# Editing a minibinder against a Candidatus Accumulibacter hemerythrin

The site on this hemerythrin from Candidatus Accumulibacter posed a mixed chemical problem: exposed tyrosines lay among acidic and basic side chains, so a binder had to cover aromatic rings while accommodating the surrounding charges. Binding was never measured, and all structures and outcomes here were computed predictions.

Target sequence: MESNLTGLLPEALLIGVPEIDVQHEEIFRRIEALKAKSFGSGPPSLDEFDSLLDYLEWHFASEERLALQRGVDFADHARVHQENLQTLRKTLRAVRDGSREVHSFLRYIEYWFERHITEEDKPFGDSLRSCTS

Starting binder sequence: QLTRSQRRKLRRLINMFRFLMRAAKEKDPEIYERLIRFRESAIRRLSGAGSSAAIDRAKDDIADTLTDFFFELFN

Backbone model:
């Protein structure tokens, strides 16, 4: 039941960088809270989605700061961040306009973030640990 | 040939195809068949692209269409 994570990150999604792992857990916690709300009395407010995307952007900035501090090449990873944020904000506009469903958007964010950790953040974590000086 | 950035984005598209096809196979045979046909069309378009700009346009269009499939399947 990997697609329905609740509360805790599985060990496979931990990257071994405490600051980042804590932020990853917070992002999933927020996604789960929005999902629980949408099952209750209707869709979450759009302000709550804006808040989630703002936190995600801040999280990406934290990764870039760590990369700069450790001298890890981050150019390709930063480009992925920009593309993903642009896509998520565009999709949220479609939710605001009513052309896309809120529940599907939550599943989309969850899918995308799990893939992002696996494909980008885990290799990044390896690089950060290798560059300890 | 493909830049490192283009290769990365293509890998993400391939992974999304795989995810959607697996989910659709369980949930909706009609969407599954449409995904198979679209995958064939996407491969032909990428194989026929003659420039880096054409490859980028194709990837963006494919990503948009896969997003539509995602929202249709999980609506």
């Amino acid at each position: 039941m990997e697609s329905n994570l609740t509360g805790l990150l599985p060990e496979a999604l931990l990257i071994g960088v405490p600051e980042i792992d804590v932020q990853h857990e917070e992002i999933f916690r927020r996604i789960e809270a929005l999902k629980a709300k949408s099952f209750g009395s209707g869709p979450p407010s759009l302000d709550e989605f804006d808040s989630l995307l703002d936190y995600l952007e801040w999280h990406f900035a934290s990764e870039e700061r760590l990369a700069l501090q450790r001298g890890v090449d981050f150019a390709d990873h930063a480009r992925v961040h920009q593309e993903n944020l642009q896509t998520l904000r565009k999709t949220l506009r479609a939710v605001r306009d009513g052309s896309r469903e809120v529940h599907s958007f939550l599943r989309y964010i969850e899918y995308w973030f799990e893939r992002h950790i696996t494909e980008e953040d885990k290799p990044f974590g390896d690089s950060l640990r290798s560059c300890t000086s | 040939q493909l830049t490192r950035s283009q290769r990365r984005k293509l890998r993400r598209l391939i992974n999304m195809f795989r995810f959607l096809m697996r989910a659709a196979k369980e949930k909706d045979p009609e969407i599954y068949e449409r995904l198979i046909r679209f995958r064939e069309s996407a491969i032909r378009r990428l194989s026929g692209a003659g420039s880096s700009a054409a490859i980028d346009r194709a990837k963006d269009d494919i990503a948009d269409t896969l997003t539509d499939f995602f929202f249709e399947l999980f609506n």

The 75-residue binder met the target mainly through helices 1 and 3. Each mutant was made from the running best and compared with it. Edited residues belong to the binder, and the partners they touched to the target.

## p.Arg4Asn, p.Ser5Tyr and p.Phe70Tyr

In helix 1, Arg4 formed a salt bridge with Asp76 and Ser5 grazed Arg79; in helix 3, Phe70 packed against Arg107, Tyr108 and Tyr111. The mutant was predicted to bind far worse. No reliable pose emerged, leaving the lost charge, added bulk and new hydroxyl all possible causes.

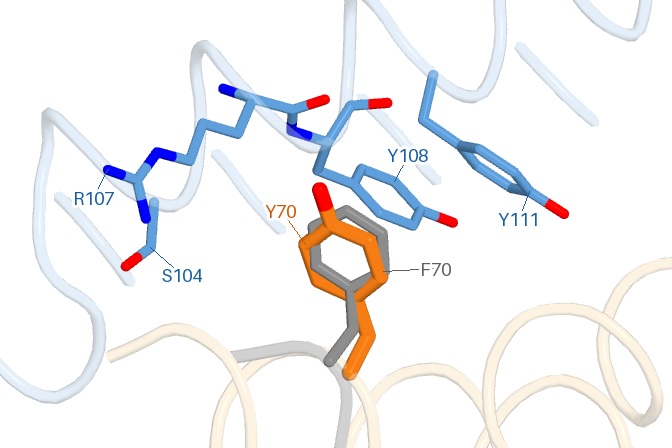
The p.Phe70Tyr edit near target Arg107, Tyr108 and Tyr111, with the old side chain gray, the new one orange and target residues blue. Throughout, dashed lines are the polar contacts of just the one model drawn; a bond that most other predictions lack is treated as absent in the text.

## p.Met16Ile, p.Phe71Arg and p.Asn75Asp

Met16 lay against Tyr108 and Tyr111, Phe71 against Thr91, Arg100, Ser104, Phe105 and Tyr108, and the terminal Asn75 against Glu101, with a backbone hydrogen bond to Ser104. Computed binding went down sharply. The pose was uncertain, but placing arginine near target Arg100 and aspartate near target Glu101 may have caused repulsion.

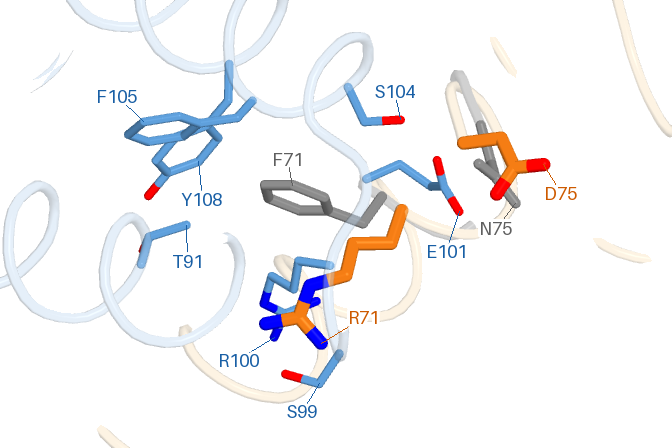
The p.Phe71Arg and p.Asn75Asp edits laid onto the earlier pose, near target Arg100, Glu101 and Tyr108.

## p.Arg8Gly

Arg8 in helix 1 formed salt bridges with Asp76 and Glu120. Predicted affinity was essentially unchanged, and the starting design was retained. Glycine made no steady contact, suggesting that these ion pairs contributed little, perhaps because water competed for them.

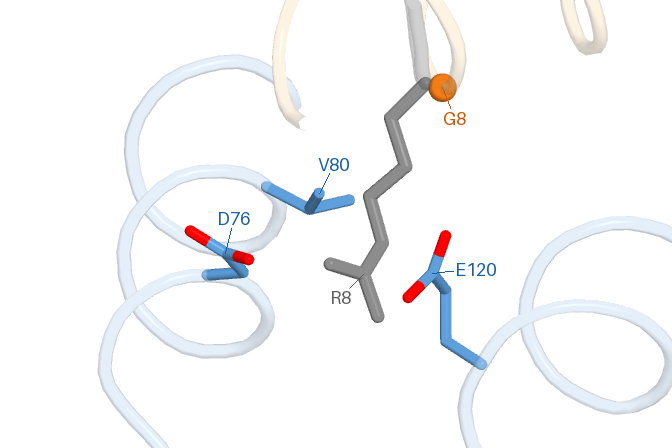
The p.Arg8Gly edit near target Asp76, Val80 and Glu120.

## p.Met16Lys, p.Phe19Tyr and p.Ala63His

Met16 and Phe19 both covered Tyr111 from helix 1, whereas Ala63 in helix 3 had no steady partner. The combination was computed to be unfavorable. No pose could be trusted, although greater polarity against the tyrosine was a plausible cost.

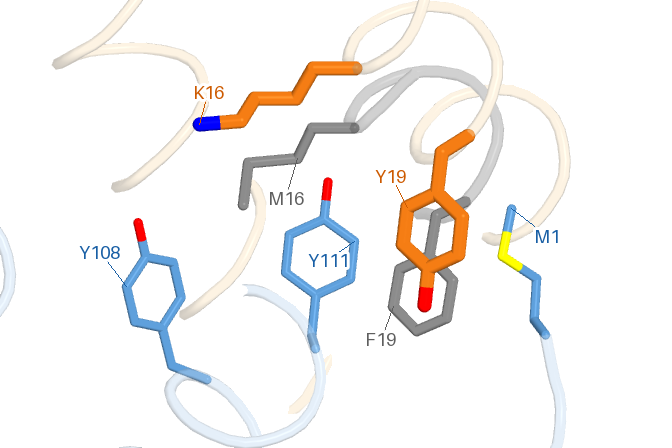
The p.Met16Lys and p.Phe19Tyr edits near target Tyr108 and Tyr111.

## p.Met16Lys, p.Ala63His and p.Asn75Ser

These edits replaced Met16 on the tyrosines, the noncontacting Ala63, and Asn75 beside Glu101 and Ser104. Predicted affinity was lower. The pose was again unresolved, and suspicion fell on the edits shared with the preceding mutant, without separating them.

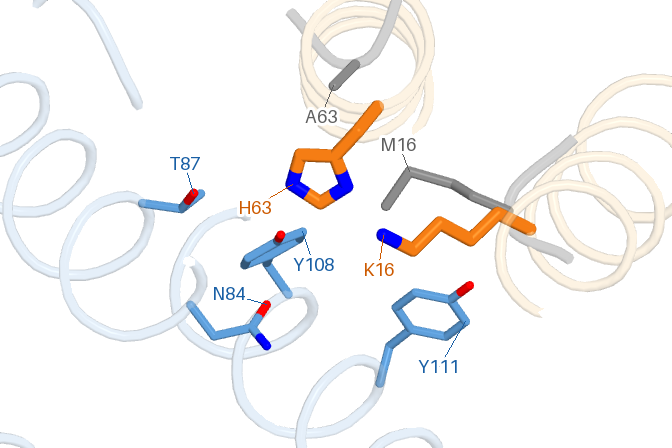
The p.Met16Lys and p.Ala63His edits near target Thr87, Tyr108 and Tyr111.

## p.Lys59Leu

Lys59 in helix 3 had no steady target contact. Computed binding stayed about level, and the edit was not kept. Leucine likewise found no partner, consistent with a position outside the interface.

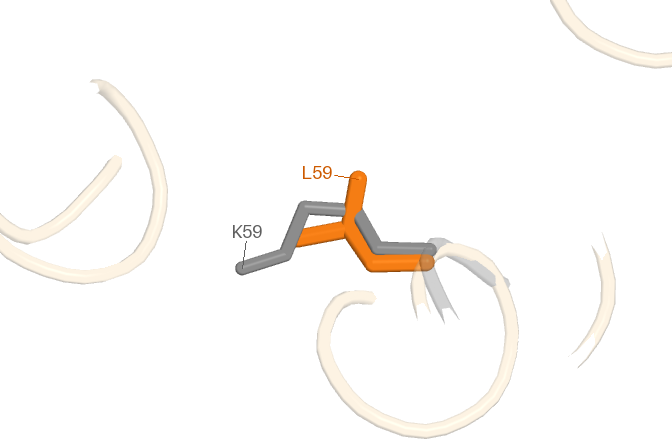
The p.Lys59Leu edit, with no target residue close enough to draw.

## p.Glu26Lys, p.Asp60Ser and p.Phe71Leu

Neither Glu26 in helix 1 nor Asp60 in helix 3 held a target contact, while Phe71 sat among Thr91, Arg100, Ser104, Phe105 and Tyr108. This mutant was predicted to bind better and became the running best.

Leu71 retained Thr91, Arg100 and Ser104, and the other new residues remained unpaired. Binder Arg4 and Lys9 gained salt bridges to target Asp73 and Glu83, respectively, while the binder's terminal backbone lost its hydrogen bonds to target Ser104. Either the smaller side chain or the more positive net charge could have helped.

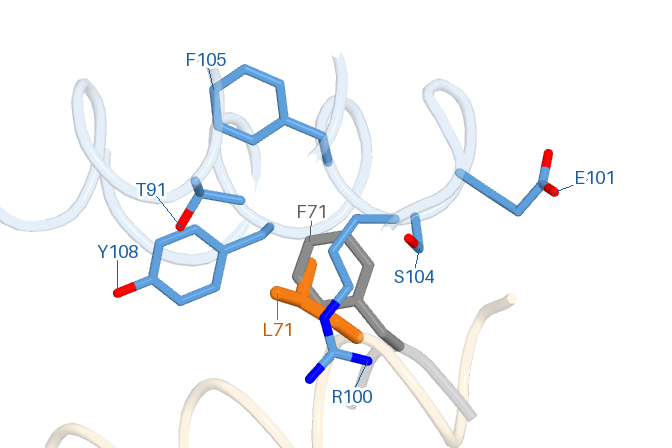
The p.Phe71Leu edit near target Thr91, Arg100, Ser104, Phe105 and Tyr108.

## p.Phe19Tyr, p.Phe70Met and p.Phe74Tyr

Phe19 rested on Tyr111, Phe70 on Arg107 and the tyrosines, and Phe74 on Arg107. Together the edits were predicted to weaken binding greatly. No dependable pose remained; removing a ring and adding hydroxyls may have disrupted the packing.

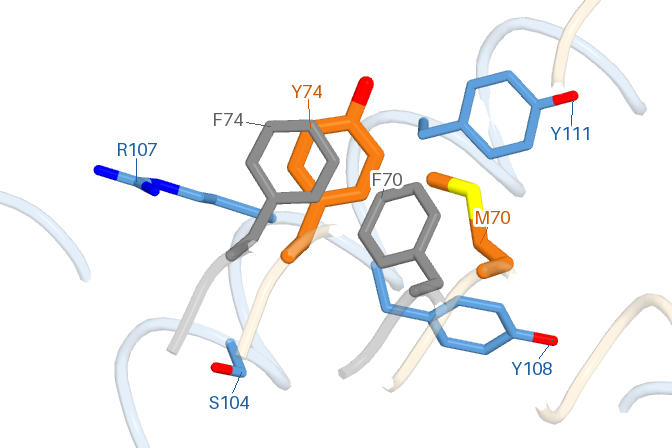
The p.Phe70Met and p.Phe74Tyr edits near target Arg107, Tyr108 and Tyr111.

## p.Met16Lys

Met16 packed against Tyr108 and Tyr111. With this edit alone, computed binding went down. Lysine only brushed the rings, suggesting that its charged tip suited them less well than methionine's nonpolar chain. Binder Arg12 gained a salt bridge to target Asp76, but binder Arg4 lost its bridges and binder Arg8 released target Glu120.

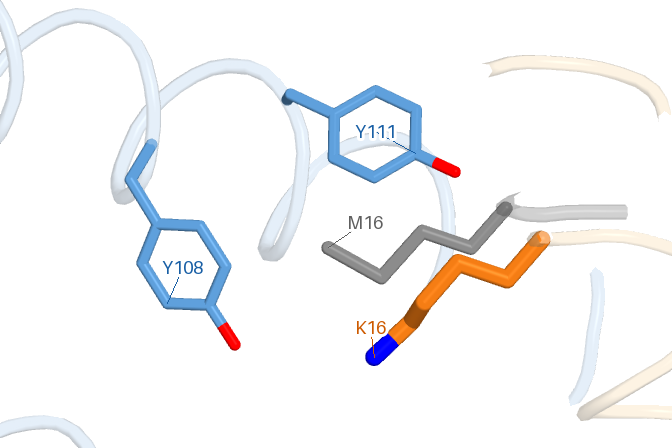
The p.Met16Lys edit near target Tyr108 and Tyr111.

## p.Thr67Val

Thr67 in helix 3 touched Tyr108. The edit was computed to be favorable and was carried forward. Valine kept that contact and also packed against Thr87. Exchanging a hydroxyl for a methyl preserved the shape while probably lowering the cost of burial.

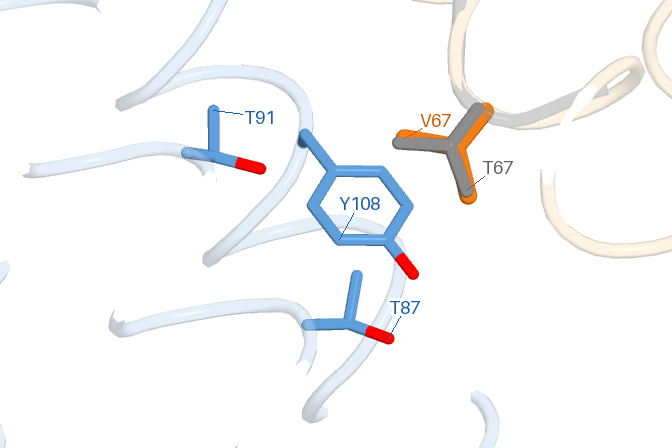
The p.Thr67Val edit near target Thr87, Thr91 and Tyr108.

## p.Lys59Leu

Lys59 still lacked a target partner in the updated design. This time predicted affinity was higher, and leucine entered the running best. It made no steady contact either, so the contacts explained neither the gain nor the earlier neutral result.

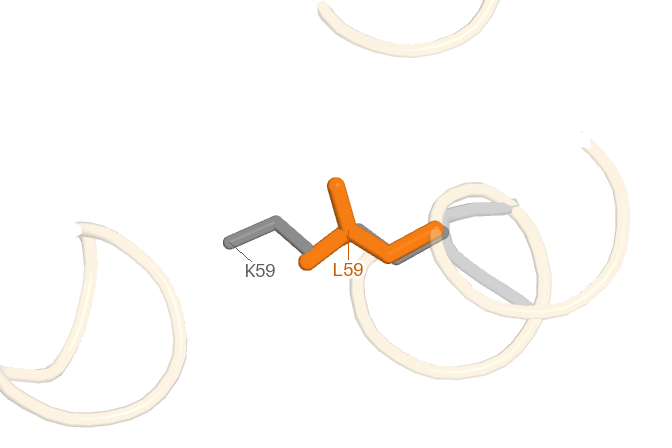
The p.Lys59Leu edit, with no target residue near enough to show.

## p.Lys9Val, p.Phe19Trp and p.Asn75Gln

Lys9 paired with Glu83, Phe19 covered Tyr111, and Asn75 touched Glu101. The mutant was predicted to bind worse. Trp19 reached Arg107 as well as Tyr111, but Val9 and Gln75 made only glancing contacts. Losing the salt bridge may have mattered, although no edit was isolated.

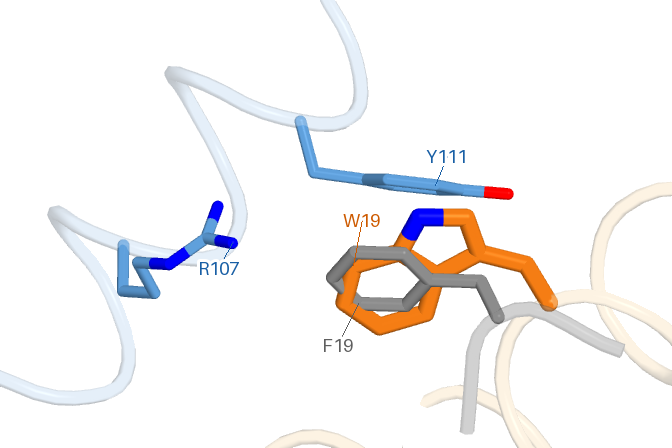
The p.Phe19Trp edit near target Arg107 and Tyr111.

## p.Tyr32His, p.Leu46Val and p.Asn75Ser

Tyr32 and Leu46 in helix 2 made no steady target contact, and Asn75 lay against Glu101. Computed binding went up, and all three edits were kept. Ser75 still touched Glu101, the helix 2 positions stayed unengaged, and binder Arg8 gained a salt bridge to target Asp76. These small shifts offered no clear explanation.

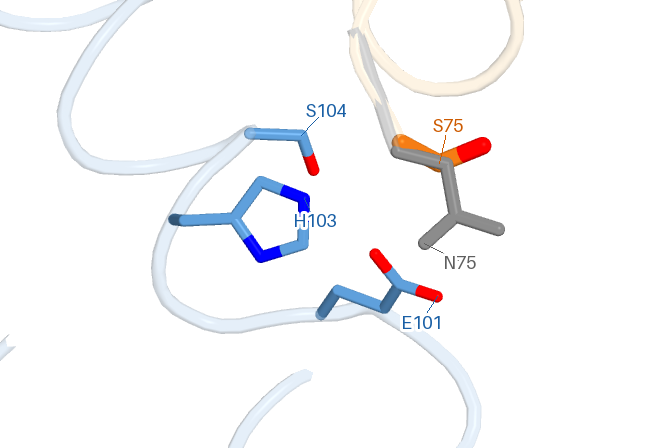
The p.Asn75Ser edit near target Glu101, His103 and Ser104.

## p.Lys9Asn, p.Arg12His and p.Asn15Asp

Along helix 1, Lys9 paired with Glu83, Arg12 paired with Glu120, and Asn15 hydrogen-bonded to Glu119. Predicted affinity was much lower. Asn9 scarcely reached Glu83, His12 held Glu120 by a hydrogen bond instead, and Asp15 bridged to Arg115 but sat close to Glu119. Making this face more negative probably mismatched the target's acidic patch.

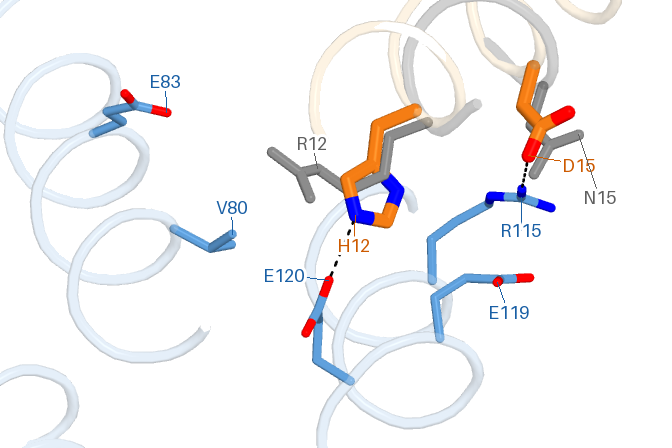
The p.Arg12His and p.Asn15Asp edits near target Arg115, Glu119 and Glu120.

## p.Ser5Asn, p.Leu71Asp and p.Glu72Arg

Ser5 hydrogen-bonded to Arg79, Leu71 packed against Thr91, Arg100 and Ser104, and Glu72 skimmed Arg100. The set was computed to be unfavorable. The binder adopted a different pose, with Asp71 paired to target Arg65 and neither Asn5 nor Arg72 engaged. Charging a packing position may have destabilized the original arrangement.

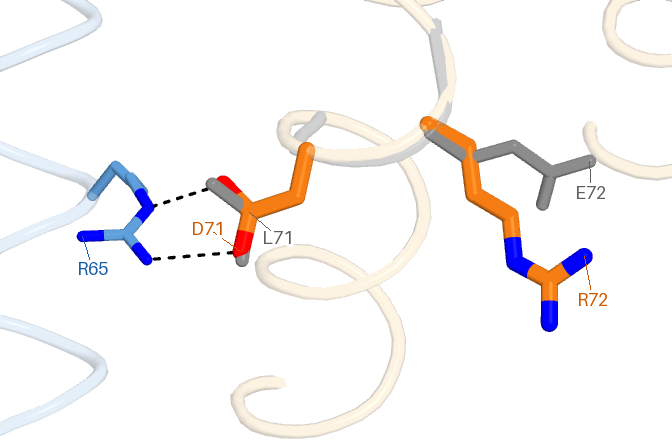
The p.Leu71Asp and p.Glu72Arg edits with target Arg65, the old binder laid onto the new pose.

## p.Phe74Leu

Phe74, at the end of helix 3, packed against Arg107. The edit was predicted to weaken binding. Leu74 contacted that arginine through a backbone hydrogen bond instead, and binder Ser5 lost its bond to target Arg79. An aromatic face probably suited the arginine better, possibly through cation–π attraction.

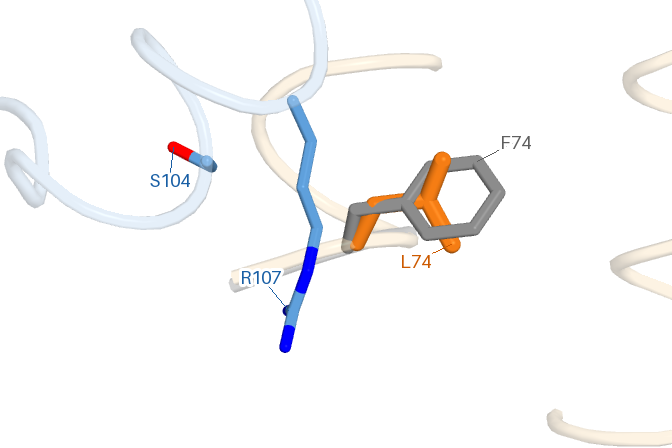
The p.Phe74Leu edit near target Ser104 and Arg107.

## p.Phe70Ile

Phe70 spanned Arg107, Tyr108 and Tyr111. The isoleucine mutant was predicted to bind worse. It kept the tyrosines but lost Arg107, which now lay near the like-charged binder Lys27, and binder Met16 lost its packing on target Tyr111. Hydrophobicity alone apparently could not replace the ring's reach and flat shape.

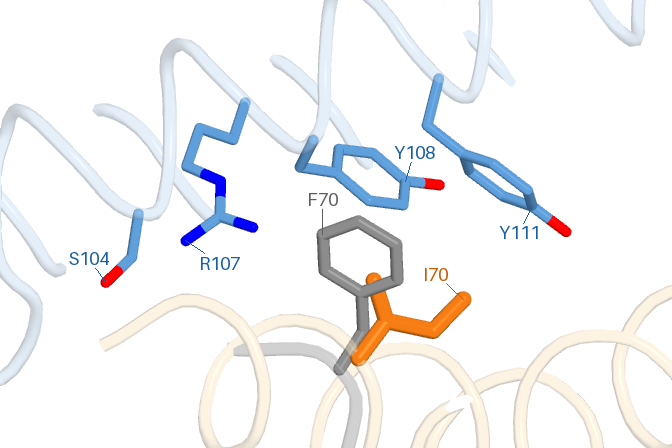
The p.Phe70Ile edit near target Arg107, Tyr108 and Tyr111.

## p.Arg4His

By this stage, Arg4 made only marginal contact with Asp76. Predicted affinity was comparable, and the running best stood. Histidine had no steady partner, suggesting that little depended on this position.

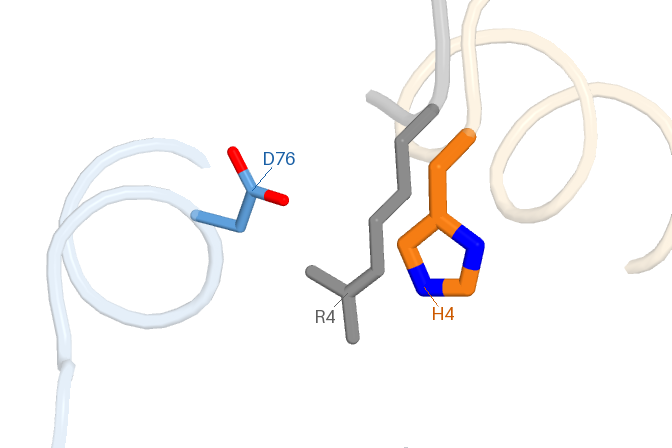
The p.Arg4His edit near target Asp76.

## The best design and the target's preferences

The best design carried p.Glu26Lys, p.Tyr32His, p.Leu46Val, p.Lys59Leu, p.Asp60Ser, p.Thr67Val, p.Phe71Leu and p.Asn75Ser. It was predicted to bind far better than the start, with a confidently modelled interface.

Final binder sequence: QLTRSQRRKLRRLINMFRFLMRAAKKKDPEIHERLIRFRESAIRRVSGAGSSAAIDRALSDIADTLVDFFLELFS

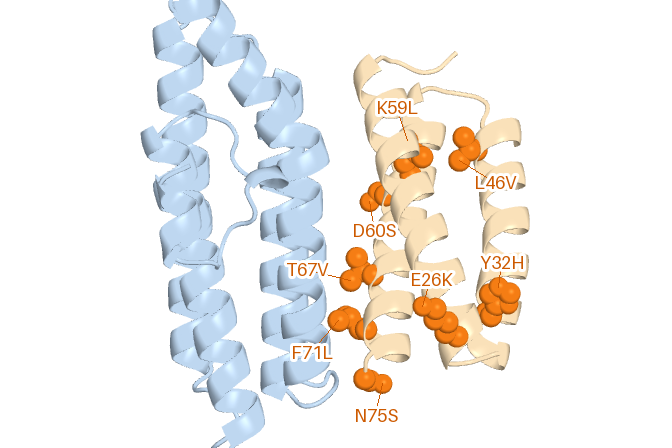
The final complex, with the target pale blue, the binder pale orange and side chains that differ from the start as orange spheres.

The predictions favored a nonpolar center over target Arg107, Tyr108 and Tyr111. Single edits supported phenylalanine over the aliphatic residues tried at binder positions 70 and 74, methionine over lysine at 16, and valine over threonine at 67. Binder Phe19 and Leu71 completed this packing, although they were varied only in combinations.

Around that center, the predictions favored complementary polar groups: binder Lys9, Arg12 and Asn15 faced target Glu83, Glu120 and Glu119, as a group worth preserving. Binder Asp68 paired with target Arg100 but went untested, while binder Arg4 and Arg8 each appeared dispensable where changed alone. The changes to avoid were charge at binder positions 16 and probably 71, loss of the rings at 70 and 74, and a more negative helix 1 opposite the target's glutamates.